User: The target is a Roadblock/LAMTOR2 domain-containing protein from Methanobacteriaceae.

Target sequence: MKLETNFEKALISINRITGVKDSILAGLDGIPVSKLDENTSILSATTAAALGAVREMIRSISYGNLEKLIVETDSGKIVIEEFGNKHVIIVLTENNANIGMIRVTLKKVVRECMDN

Starting minibinder: STPRERAIAALQQLLGALQRIAAEVRRLIRRWKELLARKVREGKDKDEERIFRKTIGILKGILQGVLDAIAETKAAIRALQ

Co-folded model of the target and the binder:
Amino acid sequence: MKLETNFEKALISINRITGVKDSILAGLDGIPVSKLDENTSILSATTAAALGAVREMIRSISYGNLEKLIVETDSGKIVIEEFGNKHVIIVLTENNANIGMIRVTLKKVVRECMDN
Amino acid sequence: STPRERAIAALQQLLGALQRIAAEVRRLIRRWKELLARKVREGKDKDEERIFRKTIGILKGILQGVLDAIAETKAAIRALQ
Repeated sequence: MKLETNFEKALISINRITGVKDSILAGLDGIPVSKLDENTSILSATTAAALGAVREMIRSISYGNLEKLIVETDSGKIVIEEFGNKHVIIVLTENNANIGMIRVTLKKVVRECMDN
Repeated sequence: STPRERAIAALQQLLGALQRIAAEVRRLIRRWKELLARKVREGKDKDEERIFRKTIGILKGILQGVLDAIAETKAAIRALQ
């Protein structure tokens, strides 16, 4: 599908950012669109479950809508951003990664994909 | 309202949130099972079938944790009633 090809190019661009280990495109149900292996499948599925719980937290205090989730661990960061009503991008980073650059690149990528 | 009534109301709110989370995880499991069924019918990639079965198992573990929390919350409500 043409949208999937554009997302593949976008993920390649994100993976070139210093400190990025990997990036995954999935549906909101956690099913990977970009590639399938054991680790990425487990990560995207469990991310979908975690987003469900985070949305419930936000709902419980009437705090708007989820835009982004950043998980910081002693091994690195997981940057999770929803696009539209259908997709999520998951970026695995080292601790020293420039989160600001990742966010700028993600916004540019999403805009370019939606314009086409 | 009394402290006991406030405690029951808070637990009822928690129960509702947990039930909605369980419903979401059940929905994810159903979706992954549907895709697994298609991969099994195709029969072309046993590694993908294994990956999907493992992933579904992990989601079921998450669901069980939520169901356990639901059971504990219900028991707490009963104890205060």

All structures and binding outcomes here are computed predictions rather than measurements.

What does T55V do in the first trial?

Expert: Thr55, on the binder's second helix, hydrogen bonds to the target's Ser41. With valine there, the design is predicted to bind better. Val55 packs against target Ser41 and Ile42, suggesting that a nonpolar group suits this patch better than a hydroxyl, even though binder Trp32 and Leu59 lose some packing. This variant becomes the template for further substitutions.

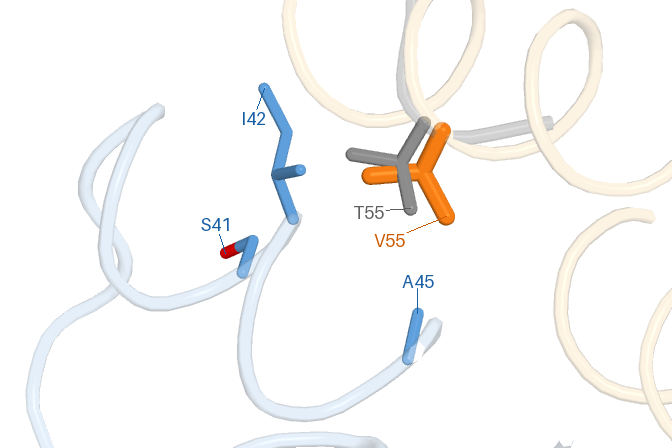
T55V is shown with the old side chain in gray, the new one in orange, and target Ser41, Ile42 and Ala45 in blue. Dashes in these pictures mark polar contacts in a single prediction; the text follows the consensus of the predictions, so the two can differ.

User: What about E48V?

Expert: Binder Glu48 rests against the target's Leu36. Predicted affinity stays about the same, so the template keeps glutamate. Valine makes no lasting target contact, which suggests that the lost packing is worth little here.

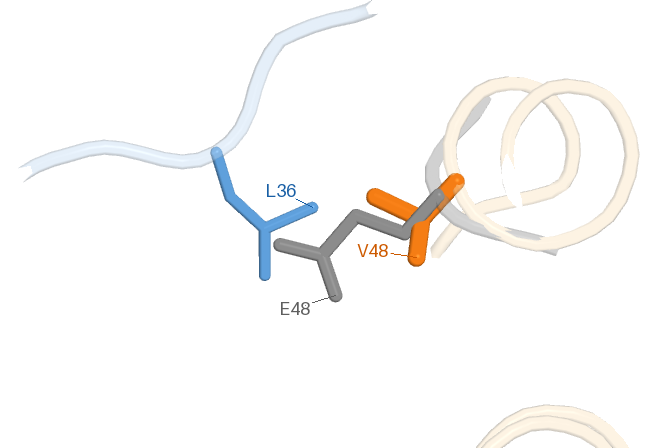
E48V is shown beside target Leu36.

User: Does reversing a charge with E72K matter?

Expert: Glu72, on the binder's second helix, has no stable contact with the target. The substitution is expected neither to help nor to hurt, and is not kept. Lysine finds no partner either, probably because it is too far away.

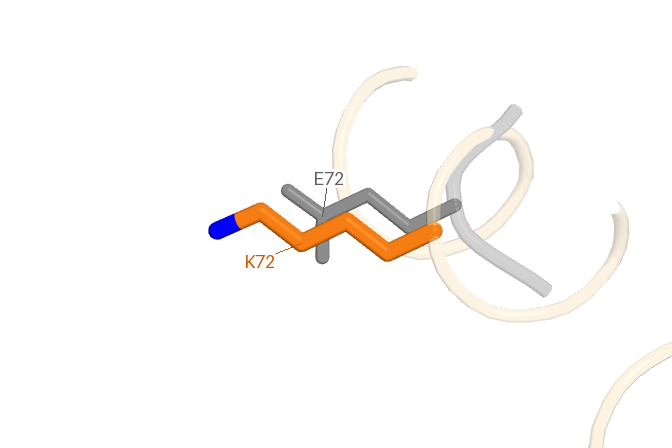
E72K is shown with no target residue close enough to draw.

User: How does R20Y fare?

Expert: Arg20, on the binder's first helix, forms a salt bridge with target Glu56 but also lies against the positively charged target Arg59. The variant is predicted to bind about as well, and Arg20 stays. Tyrosine packs against Glu56, as binder Ala17 now does. Losing an attraction and a repulsion together may even out.

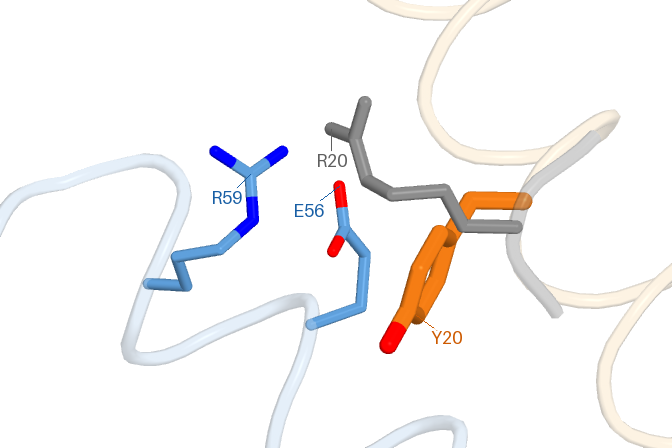
R20Y appears with target Glu56 and Arg59.

User: And L59A?

Expert: Binder Leu59 only grazes the target's Ala45 and Ala49. Predicted affinity decreases, so leucine is retained. Alanine has no steady target contact, and binder Trp32 loses its hydrogen bond to the backbone of target Asp29. The leucine may act indirectly, its bulk helping to position the tryptophan.

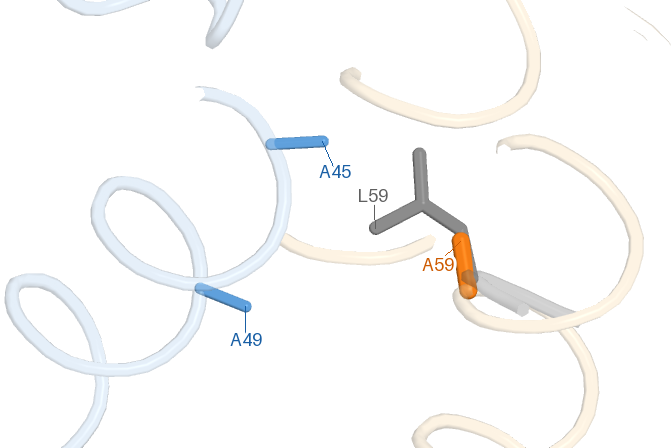
L59A is shown near target Ala45 and Ala49.

User: What happens with E24H?

Expert: Glu24, on the binder's first helix, just brushes the target's Gly52. The variant is expected to be a stronger binder. His24 lies against Gly52 and hydrogen bonds to the backbone of target Ala48. Because glycine has no side chain, it probably leaves room for the ring to reach the main chain. E24H joins T55V in the template.

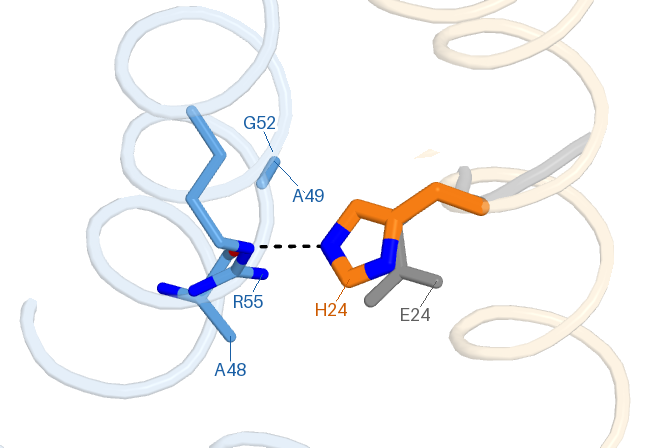
E24H is shown with target Ala48, Ala49, Gly52 and Arg55.

User: What does I51N do?

Expert: Ile51, on the binder's second helix, packs against target Asp37 and Glu38. This substitution is expected to hurt, and is dropped. Asparagine retains only the Glu38 contact, although binder Trp32 regains target Ser41. Even beside acidic residues, the position seems to benefit from isoleucine's nonpolar bulk.

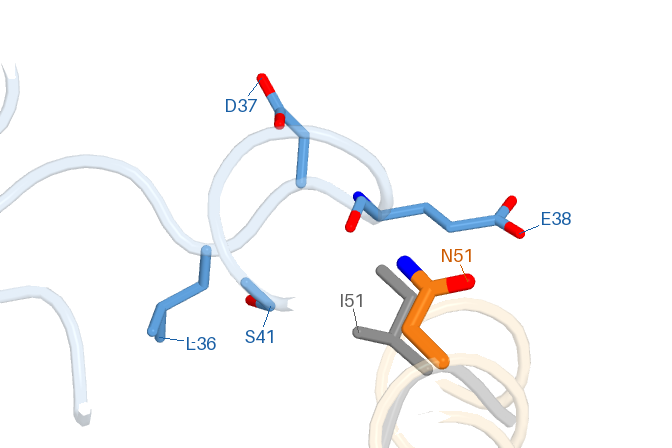
I51N appears among target Leu36, Asp37, Glu38 and Ser41.

User: How does R27Y compare with the template?

Expert: Binder Arg27 makes no persistent target contact. Predicted binding is essentially unchanged, and the template stands. Tyrosine skims target Asp29 and binder Trp32 picks up target Ser41, apparently too little to matter.

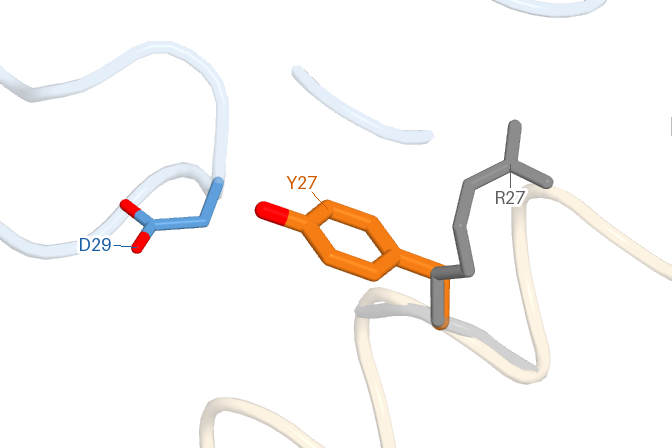
R27Y is shown next to target Asp29.

User: What about F52A?

Expert: Phe52, on the binder's second helix, sits against the target's Leu36. Predicted affinity increases greatly. Alanine hardly reaches Leu36, but binder Trp32 now packs there. Binder Asp45 gains a salt bridge with target Lys35, and binder Glu48 packs against that lysine too, while binder Lys54 loses its packing with target Glu38. The bulky ring may have kept its neighbors from settling onto this target loop. F52A enters the template.

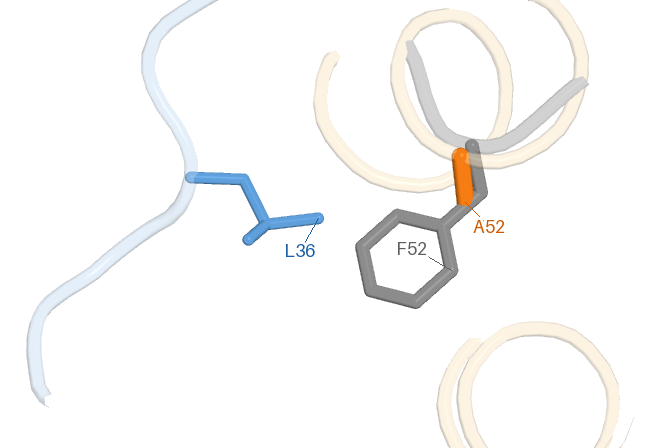
F52A is shown beside target Leu36.

User: What is the outcome for L28H?

Expert: Leu28, on the binder's first helix, contacts target Asp29, Ala48 and Ala49. The variant is predicted to bind worse, so leucine stays. Histidine keeps Asp29 and Ala48 but loses Ala49, and binder Ala17 loses its contact with target Glu56. A polar ring probably fits the alanine surface less well.

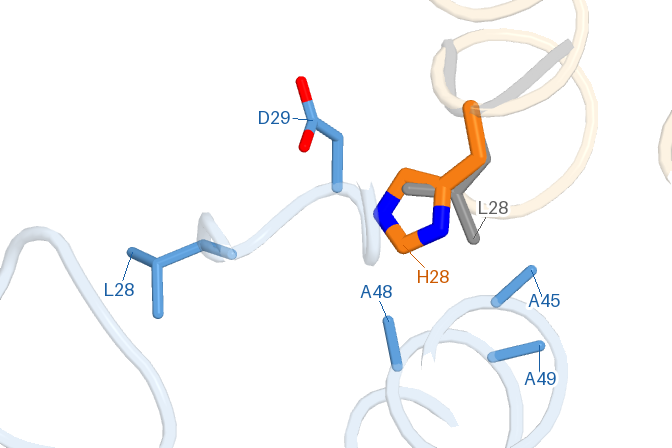
The binder's L28H appears with the target's Leu28, Asp29, Ala45, Ala48 and Ala49.

User: And I62Q?

Expert: Binder Ile62 lightly touches target Thr46 and Ala49. Predicted affinity holds level, and the substitution is not adopted. Glutamine makes the same glancing contacts, so polarity seems tolerated at this edge.

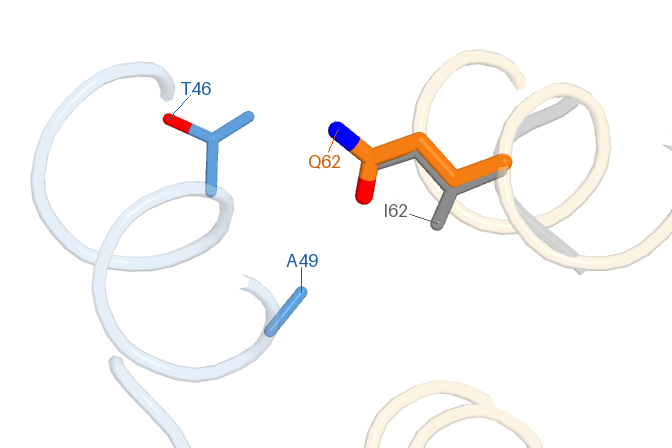
I62Q is shown near target Thr46 and Ala49.

User: What comes of D47E?

Expert: Binder Asp47 has no regular partner on the target. The variant is expected to bind similarly, so aspartate remains. The longer glutamate brings its charge near target Glu38, but any repulsion appears small.

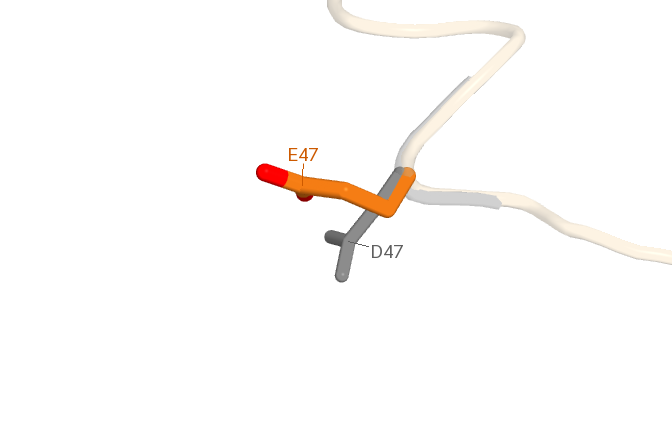
D47E is shown without any target residue drawn.

User: How about R38E?

Expert: Arg38, on the binder's first helix, makes no steady target contact. Predicted affinity is about the same, and the template is unchanged. Glutamate also stays clear of the target, which likely explains why the charge matters little.

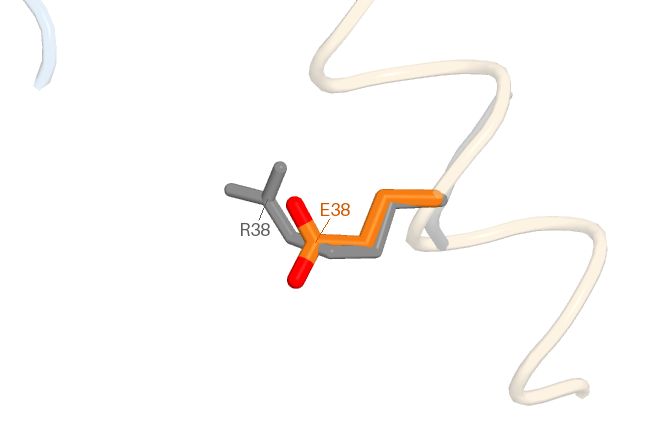
R38E appears with no target residue near enough to draw.

User: What does the R31K trial show?

Expert: Binder Arg31 packs against target Asp29 and forms a salt bridge with it. The variant is predicted to bind comparably, and arginine stays. Lysine keeps the packing without the bridge, suggesting that this charge pair adds little.

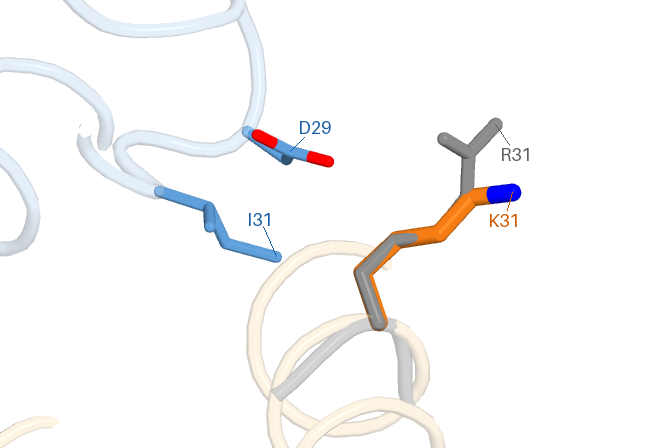
R31K is shown with target Asp29 and Ile31.

User: And the same exchange in R20K?

Expert: Binder Arg20 touches target Glu56 and Arg59, pairing its charge with the former. Expected binding hardly changes, so the template stands. Lysine still lies against Glu56 and near Arg59's like charge, but the salt bridge goes, as does binder Ala17's contact with Glu56. Since tyrosine is also tolerated, the bridge seems dispensable.

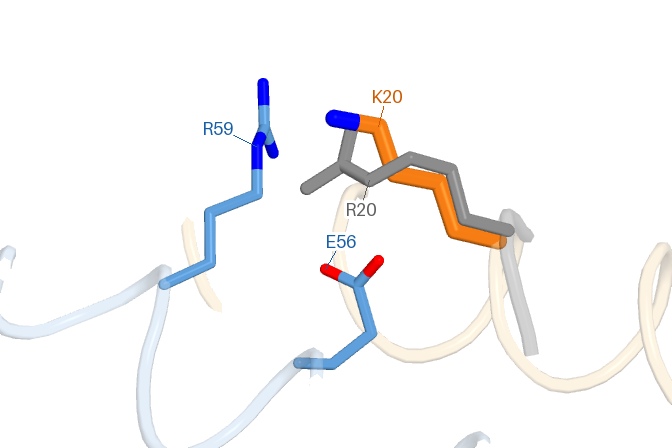
R20K appears beside target Glu56 and Arg59.

User: What does removing a charge with D68N do?

Expert: Asp68, on the binder's second helix, lacks a lasting target contact. The substitution is predicted to be neutral and is left out. Asparagine makes no such contact either, consistent with a position outside the interface.

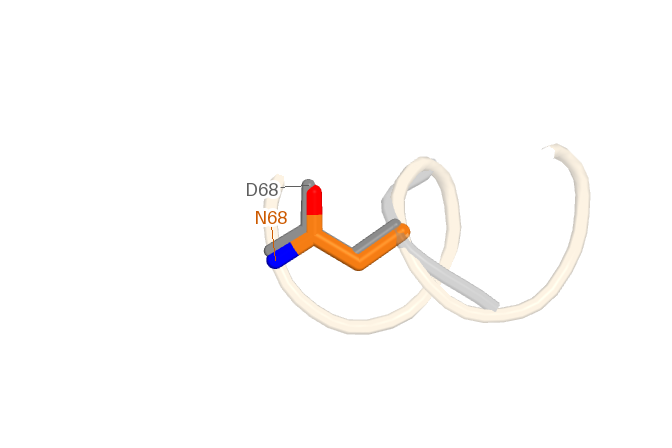
D68N is shown with no target residue within drawing range.

User: How does L28K fare?

Expert: Binder Leu28 spans target Asp29, Ala48 and Ala49. The lysine variant is expected to be a weaker binder and is set aside. Like histidine, lysine keeps Asp29 and Ala48 but loses Ala49, and it forms no salt bridge with Asp29. Both results suggest a preference for nonpolar packing across the two alanines.

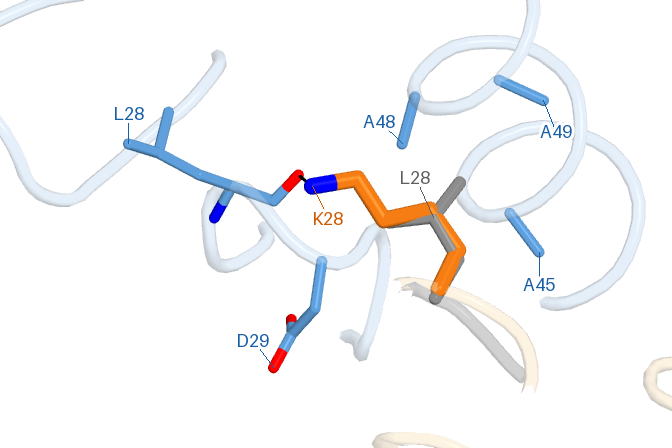
The binder's L28K is shown with the target's Leu28, Asp29, Ala45, Ala48 and Ala49.

User: What about I62V?

Expert: Binder Ile62 has only faint contact with target Thr46 and Ala49. Predicted affinity is much the same, and isoleucine stays. The shorter valine has no steady target contact, so, as with glutamine, the position appears to contribute little.

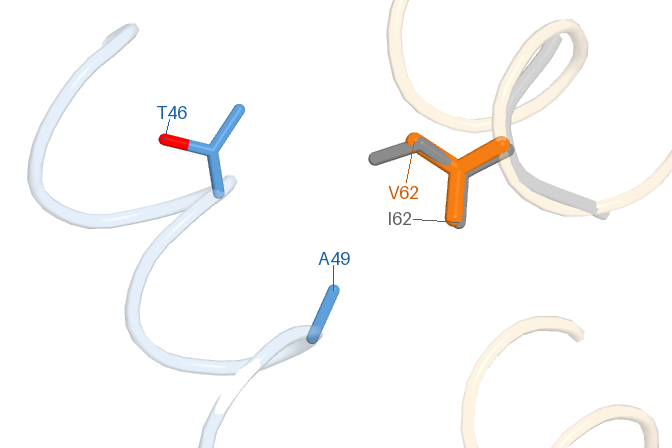
I62V appears near target Thr46 and Ala49.

User: Which design is best overall?

Expert: The template carrying T55V, E24H and F52A, which is predicted to bind far better than the start, with a confidently modelled interface.

Final sequence: STPRERAIAALQQLLGALQRIAAHVRRLIRRWKELLARKVREGKDKDEERIARKVIGILKGILQGVLDAIAETKAAIRALQ

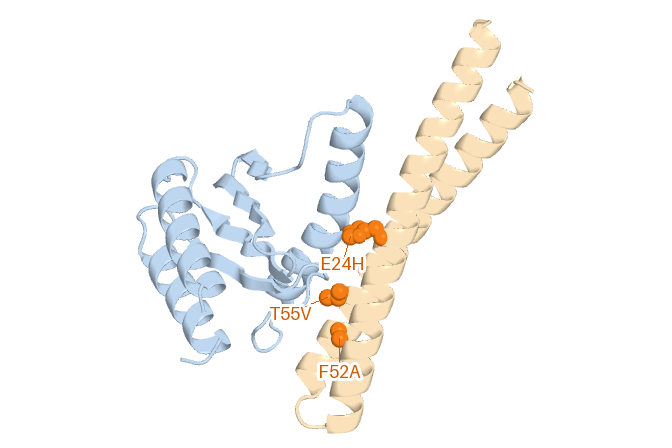
The whole final complex is shown with the target in pale blue, the binder in pale orange, and the side chains changed by E24H, F52A and T55V as orange spheres.

User: What does this target want from a binder?

Expert: The predictions favor close, largely nonpolar packing, supported by hydrogen bonds to the target's backbone. On the binder's first helix, that means histidine at 24 against target Gly52 and Ala48, and leucine at 28 across target Ala48 and Ala49. Binder Trp32 bonds to the backbone of target Asp29 and packs along the adjoining loop, though no trial replaces it.

On the second helix, they favor branched nonpolar side chains: Ile51 against target Leu36 through Glu38, and Val55 against target Ser41 and Ile42. Binder Leu59 seems to provide support. The largest predicted gain comes from a small residue at 52, which apparently lets its neighbors reach target Lys35 and Leu36.

The predictions argue against a bulky ring at binder position 52, polar replacements at 28 or 51, trimming 59 to alanine, and restoring Glu24 or Thr55. Changing peripheral charges, or giving up the salt bridge of binder Arg20 or Arg31, leaves predicted affinity about the same.